Q: Which surface of the target does the binder cover?

A: The target is a PepSY domain-containing protein from Enterococcaceae, and the surface in question is a stretch of beta strands with their neighbouring loops. All structures and binding outcomes here are computed, not measured.

Q: Here is the target sequence: MNEPLAKEDISFDLNGNIPKLYIKGQEAGVVSMTNHYVTSHIWGEGTNAITFVYLTNDDPKQKVLSIDRITGEVMNQ

And here is the starting design, a 68-residue minibinder: SKLTVAEIERLFQDEFDAIRRKIDAAADPDEPVEFSVTMTREQVEQGPGAYLRAMDELLDEVWRARRG

Predicted structure:
């Protein structure tokens, strides 16, 4: 049984032309990505989160990862 | 079918315009506005990084304006 991913296992780069996702140092195949935004307001600073649907070389099943872009924390484990 | 550079820019601009309208339509500047943008595999492969950076800048601009 696989352990949950820690934020240290995850790295992504959105600054280049093509978004890149790395899981435990290996580049993942990104199938789709969704950014979720909530604007800042009187009760909080809002949310900026990204969800990847991805594949890795060692597992043919599509996987889903959601990350809080502000904190770097994994949200869907 | 493939899209030209201009067509890609138009699609992202249309989404920016819709998001800006949603934010402007919020009657209370303290009310949170929620939205999301999904990119398909084809869009990811066409290099949407500049779009993501522009979206982050828009959010920062909106946050400053609503604090006012």
């Amino acid at each position: 049984m696989n352990e949950p991913l820690a934020k240290e296992d995850i790295s992504f780069d959105l600054n280049g032309n093509i978004p890149k996702l790395y899981i435990k140092g290996q580049e993942a195949g990104v199938v789709s990505m969704t950014n979720h935004y909530v604007t800042s307001h009187i009760w909080g600073e809002g949310t900026n989160a990204i969800t990847f649907v991805y594949l890795t070389n060692d597992d043919p099943k599509q996987k889903v990862l959601s990350i809080d872009r502000i904190t770097g924390e994994v949200m869907n484990q | 079918s493939k899209l030209t550079v201009a067509e890609i820019e138009r699609l992202f601009q249309d989404e920016f315009d819709a998001i800006r309208r949603k934010i402007d339509a919020a009657a209370d500047p303290d009310e949170p506005v929620e939205f999301s943008v999904t990119m398909t595999r084809e869009q990811v492969e066409q290099g949407p990084g500049a779009y993501l950076r522009a979206m982050d800048e828009l959010l920062d601009e909106v946050w400053r304006a609503r604090r006012g």

Is a candidate with isoleucine in place of the binder's Phe35 and aspartate in place of its Arg53 predicted to improve on the start?

A: No, it is a predicted step backward. Position 35 lies in the binder's strand and position 53 in its third helix. Neither design can be placed reliably on the target, so contacts cannot explain the loss.

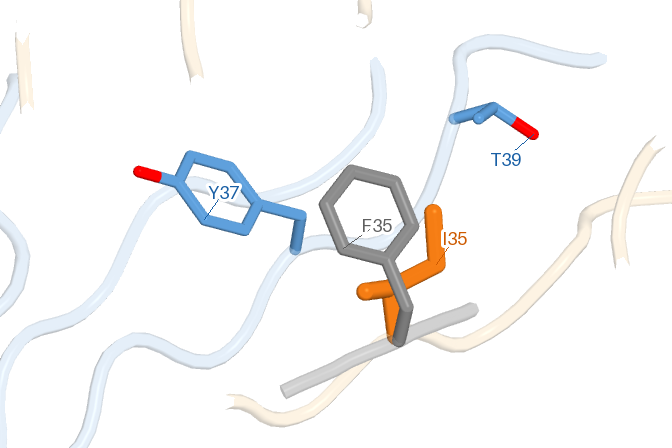
Isoleucine (orange) in place of the binder's Phe35 (gray), with target residues Tyr37 and Thr39 in blue. The close-ups each come from a single predicted structure, whose polar contacts are dashed; the text counts only contacts that most of the models share.

Q: What would you expect from tyrosine in place of the binder's Val33 and alanine in place of Arg66?

A: Expect weaker binding, likely. The strand gains a bulky ring and the third helix loses a positive charge, but without a trustworthy pose the cause stays open. The starting design stands.

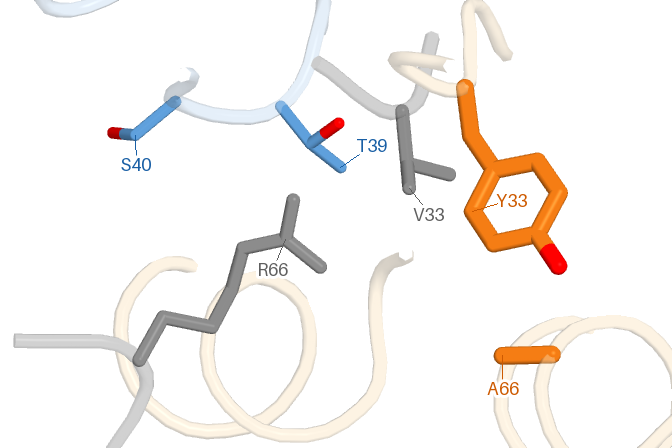
Tyrosine in place of Val33 and alanine in place of Arg66, with target Thr39 and Ser40.

Q: Is predicted binding lower or higher with threonine in place of Val33 and leucine in place of Phe35?

A: Lower. The binder's strand becomes more polar at one position and loses an aromatic ring at the other. Its placement remains uncertain, and both mutations are dropped.

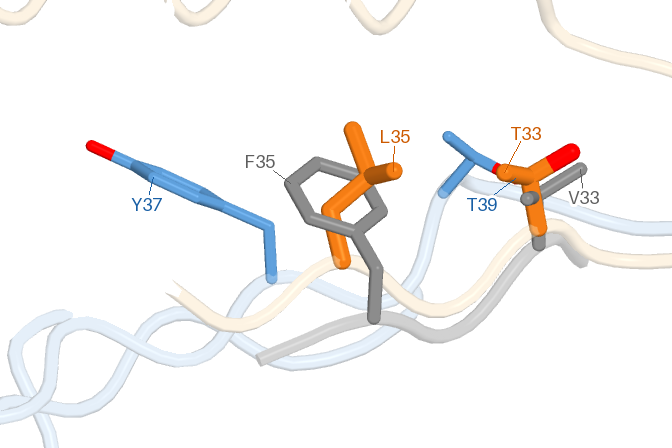
Threonine in place of Val33 and leucine in place of Phe35, with target Tyr37 and Thr39.

Q: Does a candidate with methionine in place of Ile23 and isoleucine in place of Arg41 retain less affinity than the start?

A: No, its predicted affinity is about the same. These mutations, in the binder's first and second helices, bring no clear binding arrangement, and neither is kept.

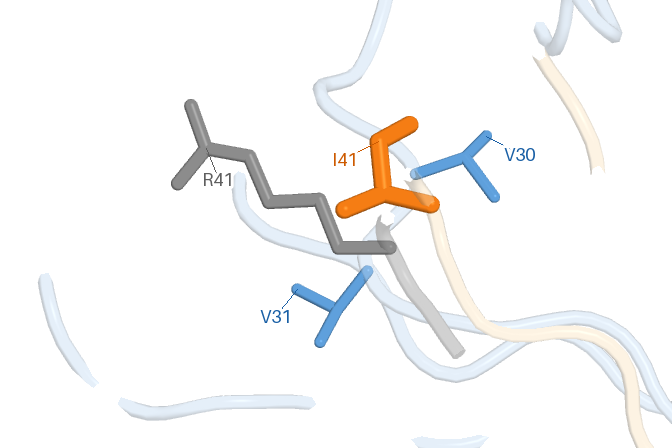
Isoleucine in place of Arg41, with target Val30 and Val31.

Q: Does isoleucine in place of Phe35, together with leucine in place of Met39, favour or disfavour binding?

A: It is predicted to do neither, although a definite pose appears. The binder's Ile35 forms a backbone hydrogen bond with target Tyr37 and rests against it, and Leu39 does likewise with target Met33. This is how neighbouring beta strands pair, but here it brings no advantage, so the start remains the best design so far.

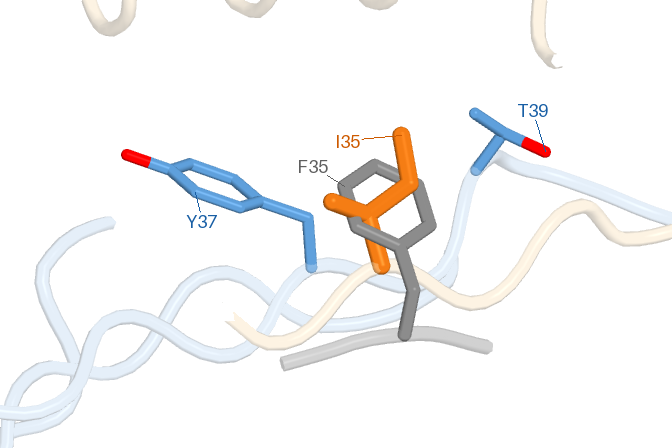
Isoleucine in place of Phe35, with target Tyr37 and Thr39.

Q: Is the candidate with isoleucine in place of Val44 and phenylalanine in place of Pro48 a stronger binder?

A: Yes, it is predicted to be far stronger, with the well-defined pose that the start lacks. Ile44, in the binder's second helix, lies against target Pro19, Ser32 and Met33. Phe48, in the third helix, nestles among target Leu14, Pro19, Met33, Ile50 and Phe52, and makes a backbone hydrogen bond with target Asn17.

Larger nonpolar side chains plausibly cover this greasy patch better, and replacing proline also frees a backbone NH for hydrogen bonding. The mutations arrive together, so neither takes sole credit. Both are carried forward.

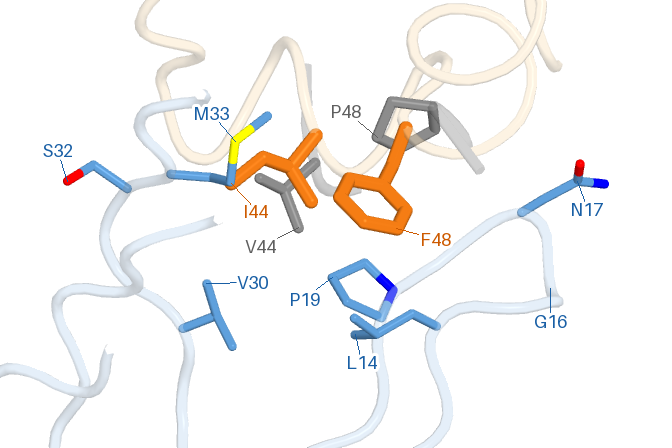
Phenylalanine in place of Pro48 and isoleucine in place of Val44, with target residues including Leu14, Asn17, Pro19, Ser32 and Met33.

Q: Is isoleucine in place of Thr38, with aspartate in place of Glu45, predicted to improve on this new design?

A: No, the predictions are roughly equal. In the binder's strand, Ile38 trades threonine's hydrogen bond to target Thr34 for packing against it. In the second helix, the shorter Asp45 loses a faint contact with target Ile18. The binder's Glu34 meanwhile gains a hydrogen bond and packing with target His36, which may compensate. Neither mutation is kept.

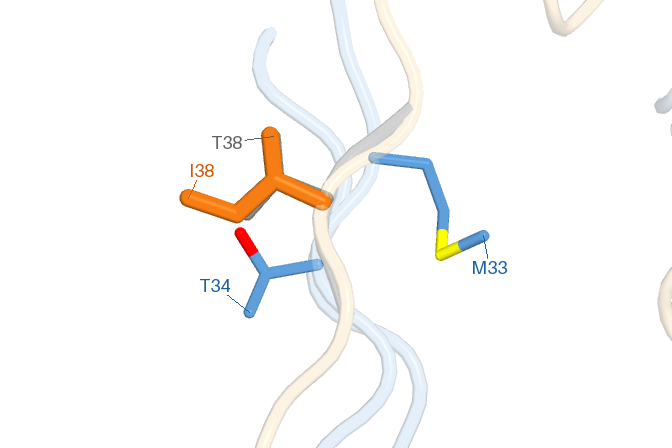
Isoleucine in place of Thr38, with target Met33 and Thr34.

Q: What would you expect from proline in place of Phe35 and tryptophan in place of Met39?

A: Expect much weaker binding. In the best design so far, these strand residues pair backbones with target Tyr37 and Met33, respectively, and lean against them. The candidate has no dependable pose and is discarded. Proline lacks the NH used in strand pairing and tryptophan may be too bulky, so either could be responsible.

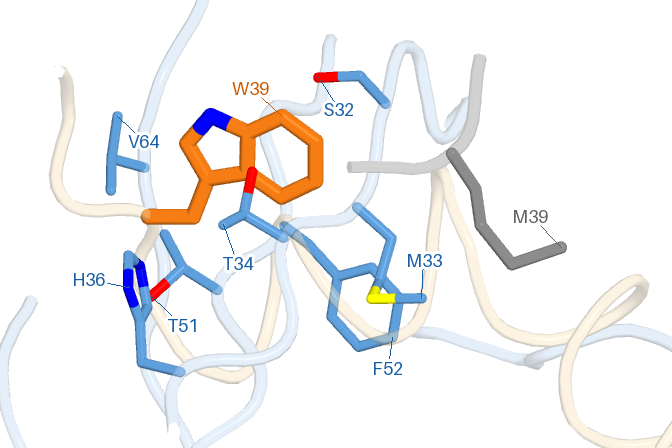
Tryptophan in place of Met39, laid onto the earlier design's pose, with target residues including Ser32, Met33, Thr34 and Phe52.

Q: Is predicted binding lower or higher with glutamate in place of Val37 and valine in place of Ile44?

A: Far lower, so neither stays. The binder's Val37 pairs its backbone with target Asn35, and Ile44 touches target Pro19, Ser32 and Met33. After the mutations, the whole placement becomes uncertain. A charge in the strand may be poorly tolerated, or the return to valine may leave the nonpolar patch underfilled.

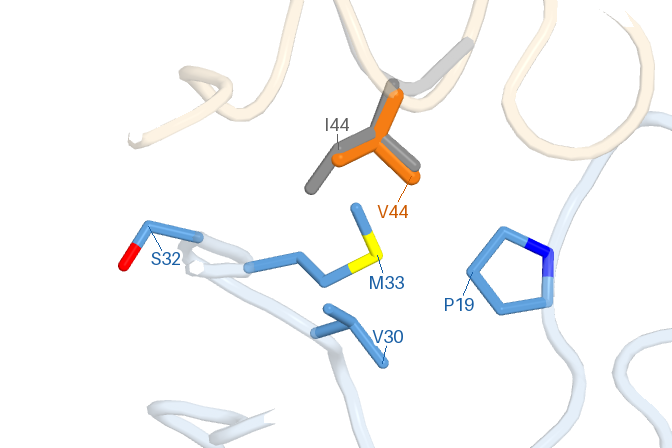
Valine in place of Ile44, with target Pro19, Val30, Ser32 and Met33.

Q: Does a candidate with alanine in place of Glu31 and methionine in place of Leu59 retain less affinity?

A: No, its computed affinity is about the same. The binder's loop position 31 only grazes target Thr39 and His41 with either side chain. In the third helix, methionine meets target Tyr37 as leucine does, suggesting some freedom among nonpolar residues there. The best design so far is unchanged.

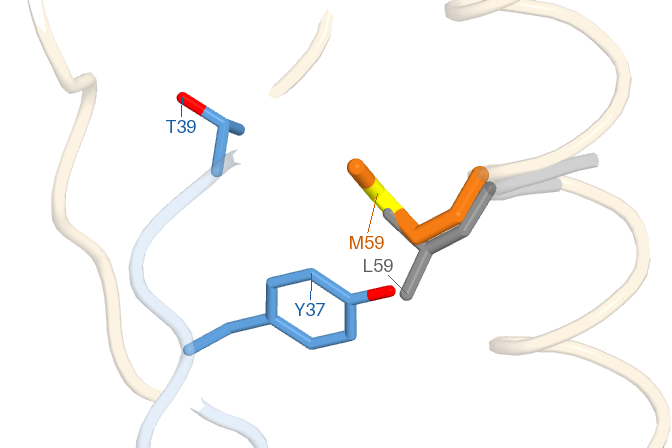
Methionine in place of Leu59, with target Tyr37 and Thr39.

Q: Does isoleucine in place of Phe48, with histidine in place of Arg53, favour or disfavour binding?

A: It is predicted to disfavour binding heavily. Ile48 still touches target Leu14, Pro19 and Met33, but no longer reaches target Ile50 or Phe52. The backbone hydrogen bonds from binder positions 48 and 49 to target Asn17 disappear, and the binder's Tyr51 loses its contact with target Met33 and its hydrogen bond to target Asn35.

His53 gives up only a glancing contact with target Asn17. The missing ring therefore looks the likelier cause, though it is not tested alone. Both mutations are dropped.

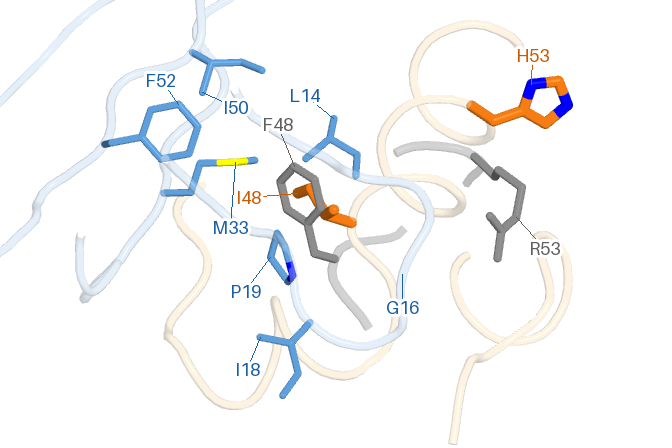
Isoleucine in place of Phe48 and histidine in place of Arg53, with target residues including Leu14, Pro19, Met33, Ile50 and Phe52.

Q: Is the candidate with aspartate in place of Glu34 and leucine in place of Trp63 a stronger binder?

A: No, it is modelled to bind about as well. Either acid at strand position 34 sits against target Val38. In the third helix, Trp63 rests on target Thr39, whereas leucine merely brushes target Tyr37 and Thr39. That large ring appears dispensable, but the candidate is not adopted.

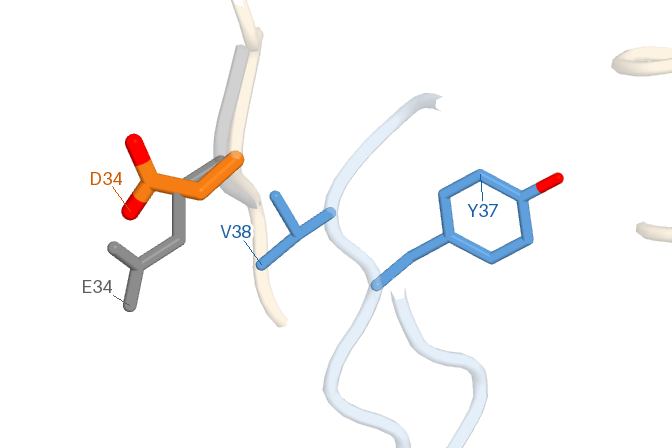
Aspartate in place of Glu34, with target Tyr37 and Val38.

Q: Is isoleucine in place of both Val33 and Leu59 predicted to improve on the best design so far?

A: Yes, it is a predicted improvement, and both mutations are carried forward. In the strand, Ile33 keeps valine's backbone hydrogen bonds to target Thr39 but loses the packing there. In the third helix, Ile59 stays against target Tyr37.

Elsewhere, the binder's Ile19 now meets target Tyr37, Glu34 hydrogen bonds to target His36, and Phe48 swaps its backbone bond with target Asn17 for packing. The binder's Ser36 and Leu52 lose touch with target His36 and Ile50, respectively. The interface may settle into a better fit, but these mixed changes do not clearly explain the gain.

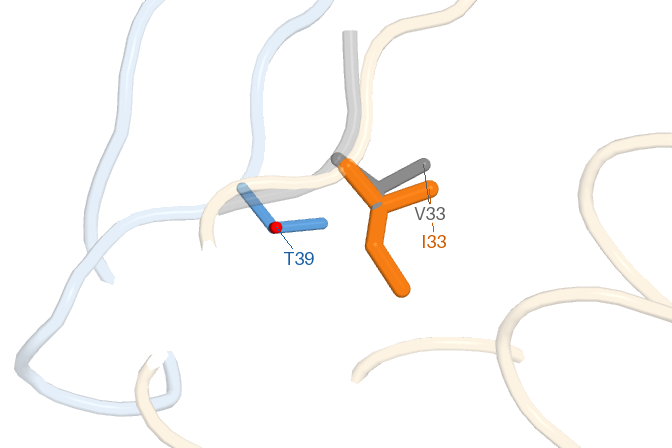
Isoleucine in place of Val33, with target Thr39.

Q: What would you expect from isoleucine in place of Val37 and glutamine in place of Gly49?

A: Expect weaker binding, likely. Ile37 preserves the backbone pairing with target Asn35. In the third helix, Gly49 only skims target Gly16 and Asn17, while glutamine hydrogen bonds to the backbones of target Leu14, Asn15 and Gly16 and lies against that glycine. The binder's Ser36 also regains target His36.

However, the binder's Ile19 and Met55 both lose contact with target Tyr37. New hydrogen bonds must compete with water, and these may not repay the lost nonpolar packing. Neither mutation stays.

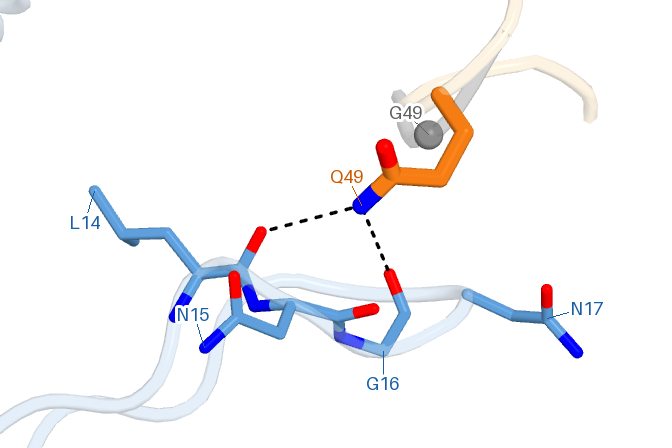
Glutamine in place of Gly49, with target Leu14, Asn15, Gly16 and Asn17.

Q: Is predicted binding lower or higher with aspartate in place of Glu34 and arginine in place of Tyr51?

A: Much lower, and both are dropped. Tyr51, in the third helix, lies against target Met33 and Asn35 and hydrogen bonds to the latter, whereas arginine makes no lasting contact. Asp34 keeps target Val38 but loses the bond to target His36. The binder's Met39 and Ile44 also stop packing against target Met33, despite some new contacts elsewhere. Since an earlier candidate tolerates Asp34, the loss of tyrosine is the likelier cause.

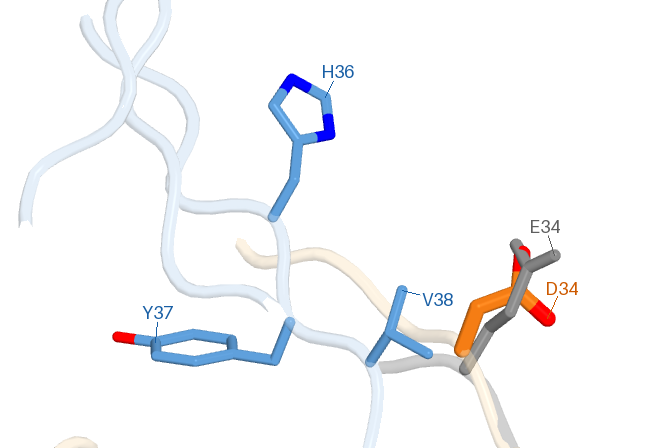
Aspartate in place of Glu34, with target His36, Tyr37 and Val38.

Q: Does a candidate with leucine in place of Tyr51 and valine in place of Arg66 retain less affinity?

A: Yes, it is predicted to retain far less, and is set aside. Leu51 keeps none of tyrosine's contacts, suggesting that nonpolar character alone is insufficient there. Further along that helix, Val66 loses arginine's hydrogen bond to target Thr39 and just grazes target Ser40. The binder's Arg41 and Leu52 gain contacts, but Ile19 loses target Tyr37, and Phe48 loses target Leu14 and Asn17. Either mutation could contribute.

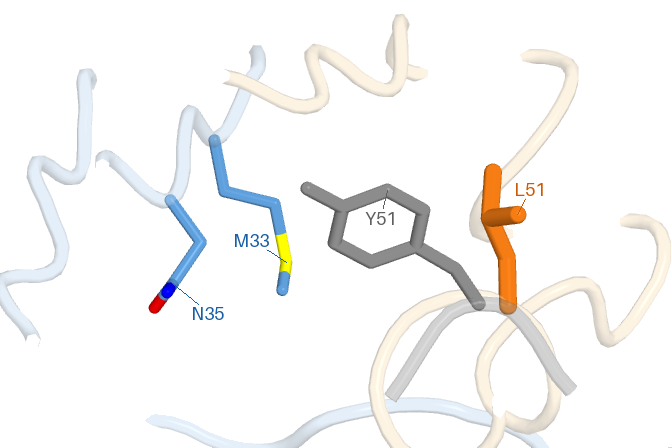
Leucine in place of Tyr51, with target Met33 and Asn35.

Q: Which design is best overall?

A: The one with isoleucine in place of Val33, Val44 and Leu59, and phenylalanine in place of Pro48. It is predicted to bind far better than the start, with a confidently modelled interface.

Its sequence is: SKLTVAEIERLFQDEFDAIRRKIDAAADPDEPIEFSVTMTREQIEQGFGAYLRAMDELIDEVWRARRG

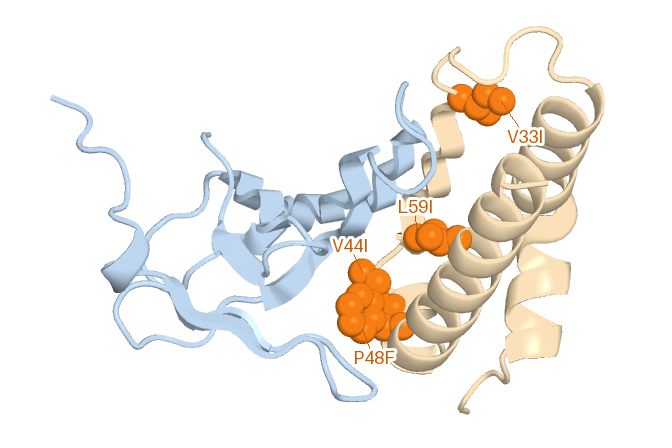
The final complex, with the target pale blue, the binder pale orange and the side chains that differ from the start as orange spheres.

Q: What does this target want from a binder?

A: The predictions favour a strand whose positions 33, 35, 37 and 39 carry nonpolar side chains and pair backbones with target Thr39, Tyr37, Asn35 and Met33. Beside it, they favour isoleucine at binder position 44 and phenylalanine at 48, covering the greasy patch around target Pro19 and Met33, with the ring reaching target Ile50 and Phe52. Tyrosine at 51 supplies both a ring and a hydrogen bond to target Asn35, while nonpolar residues at 19, 35, 55 and 59 gather around target Tyr37.

Polar contacts complete the modelled interface, though none is tested alone. The binder's Glu34, Thr38 and Arg66 hydrogen bond to target His36, Thr34 and Thr39, its Arg41 to the backbones of target Val30 and Val31, and its Asp56 forms a salt bridge with target Arg69.

Because the mutations come in pairs, advice on single positions is an inference. With that caution, the predictions favour keeping proline, charge and extra-bulky rings out of the strand's pairing positions, avoiding smaller side chains at 44 and 48, retaining tyrosine at 51, and not trading the packing around target Tyr37 for extra hydrogen bonds.